Editing a minibinder against a coral UspA domain-containing protein

A tryptophan, set near prolines and a methionine, marks one end of the site on this target, a UspA domain-containing protein from Scleractinia. The site also takes in a long helix and a beta strand. An 85-residue minibinder meets it mainly through its first helix and fifth strand. All structures and binding outcomes here come from computer prediction, not from measurement.

Target sequence: MDEDISRHRIIVLGVDDSEWSEKAFDFFLKHVYVDGDHVIAVHCVEPLHPPVVPAAMASPEWKEHLDKHAKKIKDVETKYEDKGKENRLHMIIKVVAGSEAGAAICKEATNEHASLVVVGSRGAGVVRRTILGSVSSYVVHHAHVPVLVCPKPHSGHH

Starting binder: MSFEEFLAELLESIVKAFLDEDVEFDVEEKDNGDLEVRVKDEDKKDISAKLVIIKRKGNKVLLKVYFRFPGGRRKELEFDLELEE

Modelled complex:
């Protein structure tokens, strides 16, 4: 039976290895999540820089570059897989390498027909001189769906 | 080496780096120009990878590699290449 009997929201969630990302996930789960939501966690990493000469594909430099990217991806993927299972969510993780994170999040939201995009106000690479990080700022200005920006809760001591 | 052979070697190196264990596989070029990984191990047939040329303009190429793993996990790796002329 190929029927869309129970309509569900698709939520695109921007994630990384930062505390901001974890707080955004927690806020979504506590205050925004509706049972049956399908979550797509989008993690964006730096572009790969392949060698332009095929012989260099066997080089230690290329192998090290690949291994570094794979390790970063695995750490975030494992973290959010565990969070999804722990909370019994319908969640998939999409890792995107080579795009600006904000653009990747917006593109995913459009392609998947998301109802909402959720991001933290800052991320792992954010310079503390700004109120919004570059990712959240981009998403707010360019997304074609509602955007929820989650600031870090005021804790005072850490 | 041809562009297609370069892309096949690129895909092979990426797949080897992102798989947790030694998996025997071949890279096949499909009729539409996409490259696909064919896993040889019968108990790992639910692992797949595909390389697609998204856009090519001059010496700049946008590629995407799609991974699918057991349990519905997905990775989509976009690559910007600047080829030598």
């Amino acid at each position: 039976m190929d029927e869309d009997i129970s309509r569900h929201r698709i939520i695109v969630l921007g994630v990384d290895d930062s505390e901001w990302s974890e707080k955004a996930f927690d806020f979504f789960l506590k205050h925004v999540y509706v049972d049956g939501d399908h979550v797509i966690a989008v993690h964006c990493v730096e572009p790969l820089h392949p060698p332009v000469v095929p012989a260099a594909m066997a080089s230690p430099e290329w192998k090290e570059h690949l291994d570094k990217h794979a390790k970063k991806i695995k750490d975030v993927e494992t973290k959010y897989e565990d969070k999804g299972k722990e909370n019994r969510l319908h969640m998939i993780i999409k890792v995107v390498a080579g795009s600006e994170a904000g653009a990747a999040i917006c593109k995913e939201a459009t392609n998947e027909h998301a109802s909402l995009v959720v991001v933290g106000s800052r991320g792992a690479g954010v310079v503390r001189r700004t109120i919004l990080g570059s990712v959240s700022s981009y998403v707010v200005h360019h997304a074609h769906v509602p955007v929820l920006v989650c600031p870090k809760p005021h804790s005072g001591h850490h | 080496m041809s562009f297609e052979e370069f892309l096949a070697e690129l895909l092979e190196s990426i797949v080897k780096a992102f798989l947790d264990e030694d998996v025997e596989f071949d890279v096949e070029e499909k009729d539409n120009g996409d490259l696909e990984v064919r896993v040889k191990d019968e108990d790992k047939k639910d692992i797949s990878a595909k390389l697609v040329i998204i856009k090519r303009k001059g010496n700049k190429v946008l590629l995407k590699v799609y991974f699918r793993f057991p349990g519905g996990r997905r990775k989509e790796l976009e690559f910007d290449l600047e080829l030598e002329e």

Edits always refer to the binder, and each round builds on the best design so far.

Round 1 makes F6L and D80Y. Helix residue F6 rests on target P54 and M57, while strand residue D80 has no lasting contact. Relative to the starting design, the pair is predicted to bind better, and both edits are kept. L6 retains M57, Y80 lies against target H49, and binder positions 78 and 80 gain backbone hydrogen bonds to target L48. This pairing plausibly outweighs two lost salt bridges, although neither edit is tested alone.

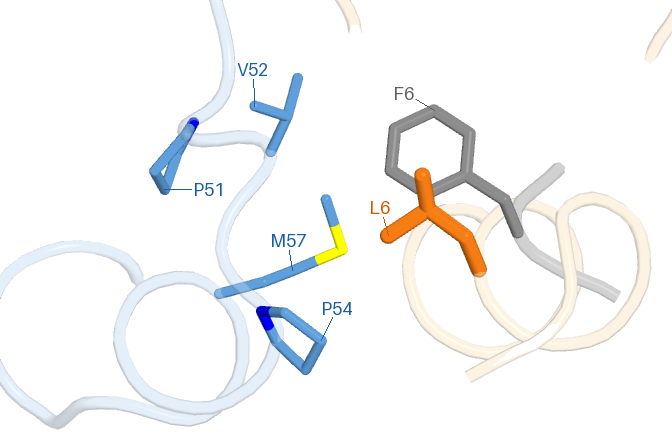
F6L near target V52, P54 and M57, with the old side chain gray, the new one orange and target residues blue. Each close-up shows one of several predicted models, with close polar atoms joined by dashes; only those that persist from model to model count as bonds in the text.

Round 2 tries E78D and F79I. E78 touches target P47 and A97 besides bonding to L48, and F79 sits against L48 and P50. Basically, the edits push predicted binding far downward and are dropped. The binder adopts a different pose, with D78 only grazing target V95 and I79 grazing L48. The smaller side chains may be unable to fill this junction.

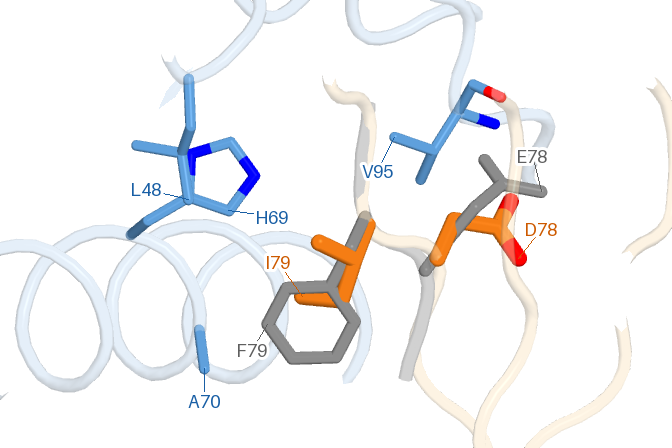
E78D and F79I, superimposed on the earlier binder, with target L48, H69, A70 and V95.

Round 3 introduces E76W, replacing a glutamate whose backbone bonds to target V95. When placed in the best design so far, it shifts modelled binding very unfavorably and is set aside. The pose moves, W76 finds no stable partner, and binder E78 loses target P47 and L48. The bulky ring may disturb the alignment of the strands.

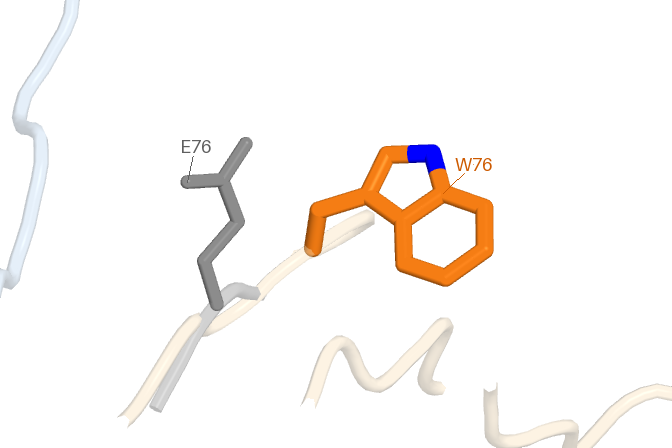
E76W, superimposed on the earlier binder, with no target residue near enough to draw.

Round 4 combines L10P and L77V. L10 contacts target P50 and M57, while L77 brushes V45, I73 and A97. The variant's predicted binding roughly parallels the best design so far, which stays in place. P10 keeps M57, but binder M1 and L6 lose contacts, as expected if proline distorts the helix. V77 remains peripheral. New contacts from binder F18, R73 and R74 may compensate.

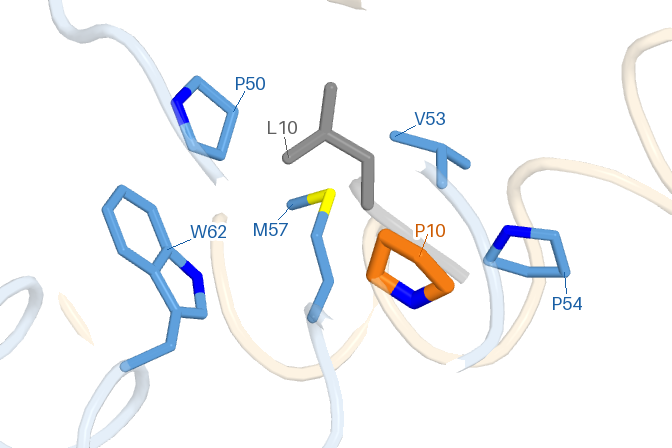
L10P with target P50, P54, M57 and W62.

Round 5 tests F79Y and E82L. F79 lies on target L48 and P50, and E82 skims V52. Relative to the best design so far, the pair is predicted to bind much worse and is discarded. Y79 keeps only L48, L82 just reaches P50, and binder E78 loses its hold on target P47 and L48. The added hydroxyl may fit this nonpolar spot poorly, though E82L could also contribute.

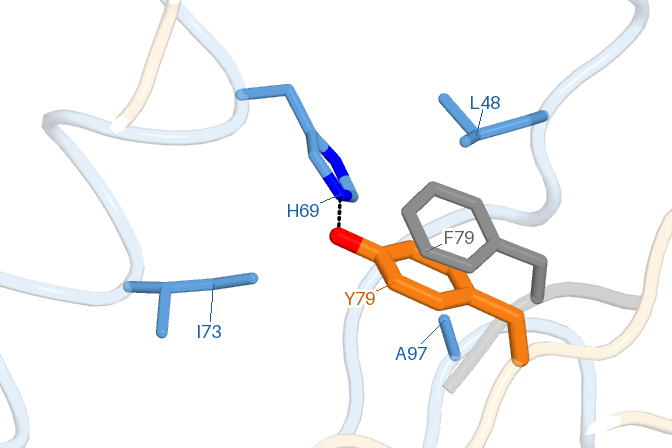
F79Y, superimposed on the earlier binder, with target L48, H69, I73 and A97.

Round 6 makes K75Y and E76F. K75 leans on target I73 and V95 and forms a salt bridge with E77, while E76 supplies a backbone bond to V95. Basically, the edits send computed binding steeply downward and are not kept. No reliable pose emerges. Two adjacent rings may crowd the strand pairing, consistent with E76W.

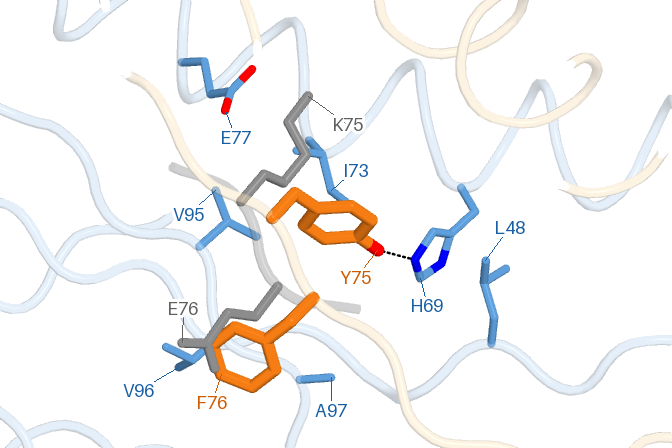
K75Y and E76F with target I73, E77, V95 and A97.

Round 7 pairs A17G with L81E. A17 sits against target L66, and L81 against target P50. Placed in the best design so far, the edits shift predicted binding very unfavorably and are dropped. The binder has no convincing placement. Glycine removes a methyl contact and can loosen a helix, while glutamate puts charge against a nonpolar ring, so either could be responsible.

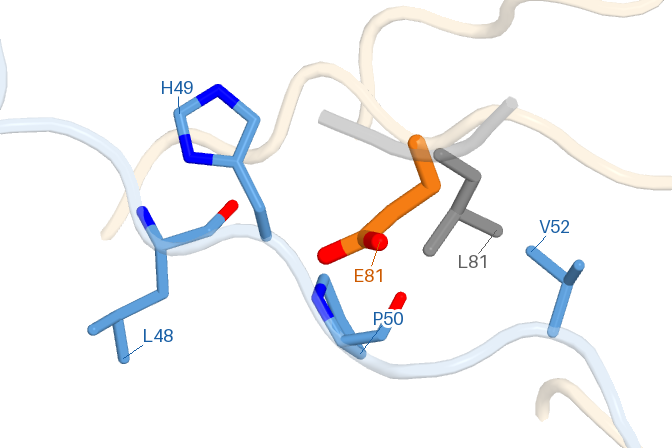
L81E, overlaid on the earlier complex, with target L48, H49, P50 and V52.

Round 8 tries F79Y with Y80W. F79 covers target L48 and P50, and Y80 touches H49 while its backbone bonds to L48. The variant's modelled binding underperforms the best design so far, so it is not retained. Y79 now contacts target L48, H69 and A97, and the backbone of W80 bonds to A97, suggesting that the strand has slipped. Both variants containing Y79 lose its contact with P50, but neither isolates that edit.

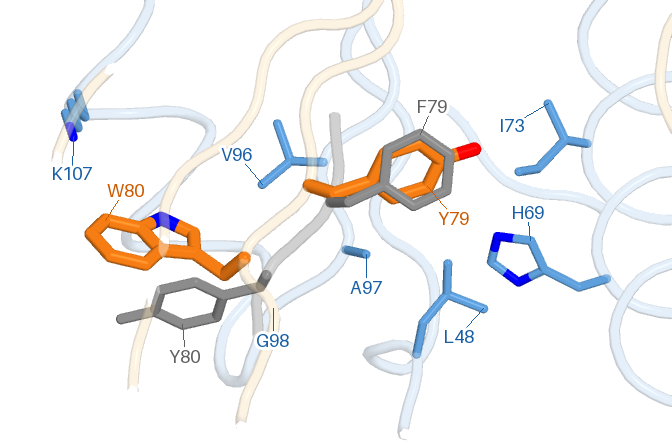
F79Y and Y80W, superimposed on the earlier binder, with target L48, H69, I73 and A97.

Round 9 introduces E78L and Y80R. E78 touches target P47 and A97, Y80 touches H49, and both bond to the L48 backbone. Relative to the best design so far, the pair is predicted to bind about equally and is not adopted. Both new residues lie against P47 and preserve the bonds to L48. Those backbone bonds appear to matter more than the charge at 78 or the ring at 80.

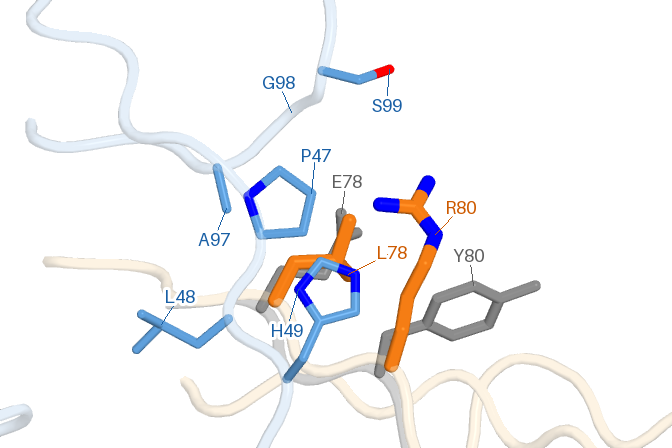
E78L and Y80R with target P47, L48, H49 and A97.

Round 10 makes E78F alone, at the same position beside target P47, L48 and A97. Basically, it drives predicted binding far downward and is discarded. No dependable pose is found. Since leucine is tolerated here, the likely problem is the size and rigidity of the ring rather than the lost charge.

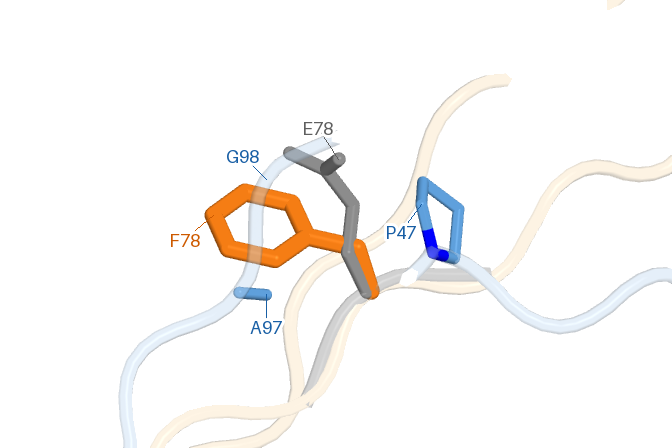
E78F, overlaid on the earlier complex, with target P47, A97 and G98.

Round 11 combines E21Q and E76K. Loop residue E21 forms a salt bridge with target K63, and E76 pairs with the V95 backbone. In the best design so far, the edits shift computed binding very unfavorably and are left behind. The placement becomes uncertain. One edit removes the charge paired with K63 and the other puts a lysine near target K107, so electrostatics may explain the decline.

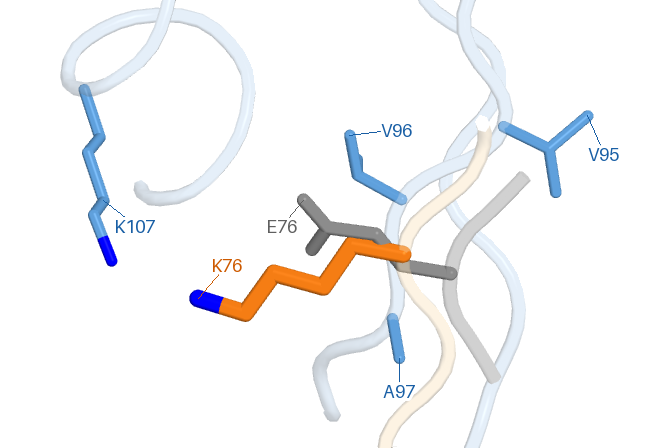
E76K, overlaid on the earlier complex, with target V95, V96, A97 and K107.

Round 12 tests F18L and R73Y. F18 rests on A70 and I73 of the target helix, and binder R73 forms a salt bridge with target E81. The variant's predicted binding falls far short of the best design so far, and it is dropped. The pose shifts, L18 moves to target K74, and Y73 has no persistent contact. Losing either the aromatic packing or the charge pair could loosen this end.

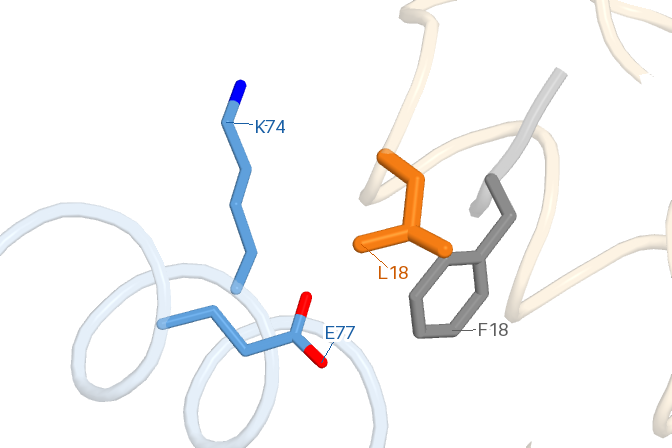
F18L, superimposed on the earlier binder, with target K74 and E77.

Round 13 makes L10A and E76L. L10 lies against target P50 and M57, and E76 bonds to V95. Relative to the best design so far, the pair is expected to bind much worse and is not kept. No trustworthy pose results. Alanine offers less packing surface, but L10P was tolerated, whereas every variant replacing E76 fares badly. E76L is thus the likelier cause, perhaps because an acid suits the nearby target lysines.

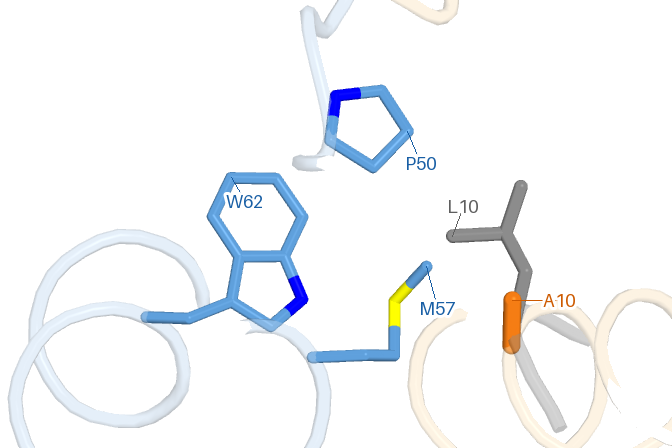
L10A with target P50, M57 and W62.

Round 14 tries E9L and R74S. E9 grazes target M57, and R74 only brushes I93, K94 and V95. Basically, the edits push predicted binding upward, and both are carried forward. L9 settles against M57, S74 bonds to the V95 backbone, and binder E76 gains a backbone bond and packing with target A97. Leucine suits the nonpolar methionine, and removing a positive charge near target K94 may let the strands close, but the two effects cannot be separated.

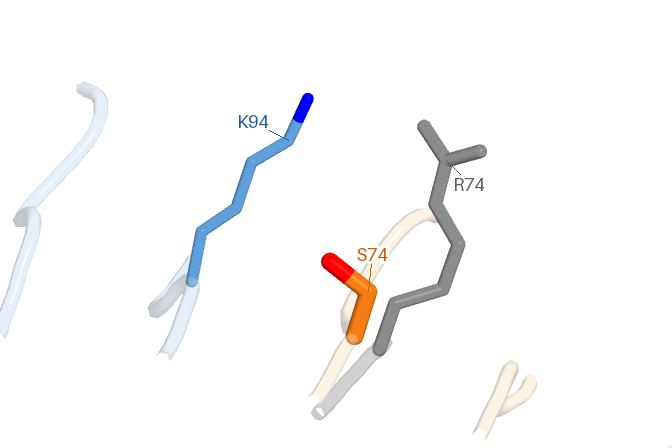
R74S beside target K94.

Round 15 introduces K75I, replacing a lysine that touches target V95 and forms a salt bridge with E77. When placed in the best design so far, it shifts modelled binding favorably and is kept. I75 packs against both residues, binder R73 takes over the salt bridge to E77, and binder S74 adds a backbone bond to target I93. Isoleucine favors strand geometry, which probably helps extend the pairing.

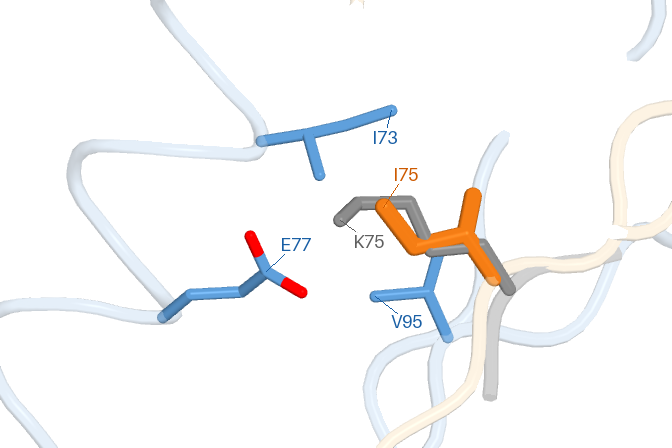
K75I with target I73, E77 and V95.

Round 16 makes L7A, at a helix position with no lasting target contact. The variant's predicted binding parallels the best design so far, and L7 stays. A7 also makes no regular contact, which likely explains the indifference.

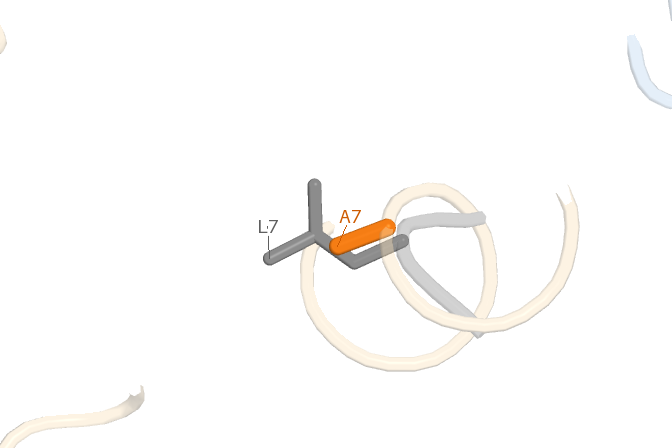
L7A, with no target residue near enough to draw.

Round 17 pairs E29V with E78Q. E29, on the first strand, lies outside the interface, while E78 touches target P47 and bonds to L48. Relative to the best design so far, the pair is predicted to bind about the same and is not adopted. V29 stays clear of the target, and Q78 keeps both contacts while adding A97. Glutamine closely matches glutamate in shape, and small gains and losses elsewhere seem to cancel.

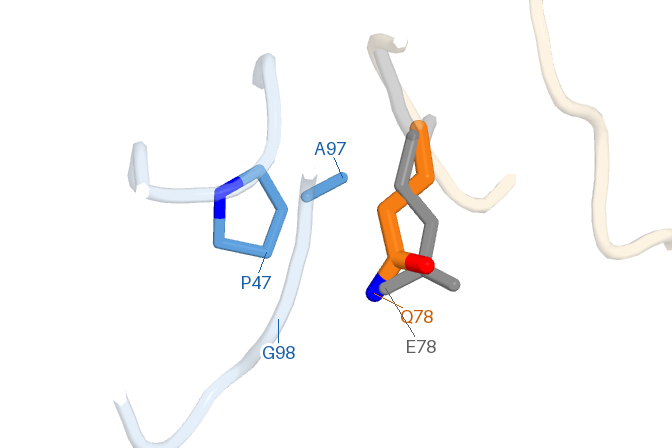
E78Q with target P47, A97 and G98.

The best design overall comes from round 15 and carries F6L, E9L, R74S, K75I and D80Y. It is predicted to bind far better than the starting design, with a confidently modelled interface.

Final binder: MSFEELLALLLESIVKAFLDEDVEFDVEEKDNGDLEVRVKDEDKKDISAKLVIIKRKGNKVLLKVYFRFPGGRSIELEFYLELEE

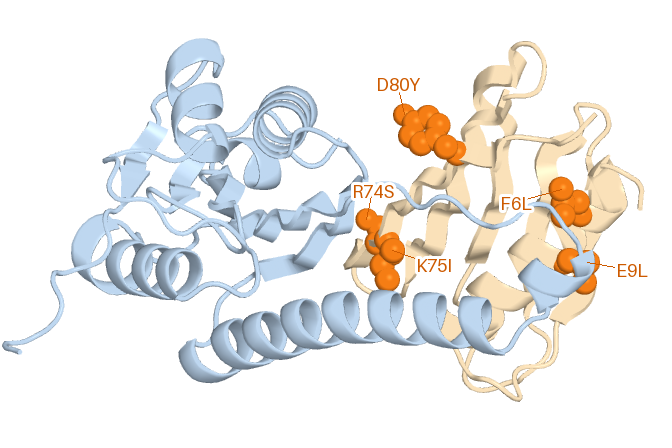
The final complex, with the target pale blue, the binder pale orange and the side chains changed from the start as orange spheres.

The predictions favor a binder strand that pairs its backbone with target I93, V95 and A97 through positions 74 and 76, and with target L48 through 78 and 80. Along that strand, they favor serine at 74, isoleucine at 75, glutamate at 76 and phenylalanine at 79. Position 78 accepts glutamate, glutamine or leucine, and 80 accepts tyrosine or arginine. Leucines at binder 6, 9, 10 and 81 cover the nonpolar patch formed by target P50, V52 and M57, while binder A17 and F18 meet target L66, A70 and I73. Binder E21 complements target K63, and binder R73 complements target E77 and E81. The clearest things to avoid are large rings at 76 and 78. Paired edits also argue, less firmly, against other replacements of E76, shortening 78, altering F18, R73 or F79, and placing a charge at 81.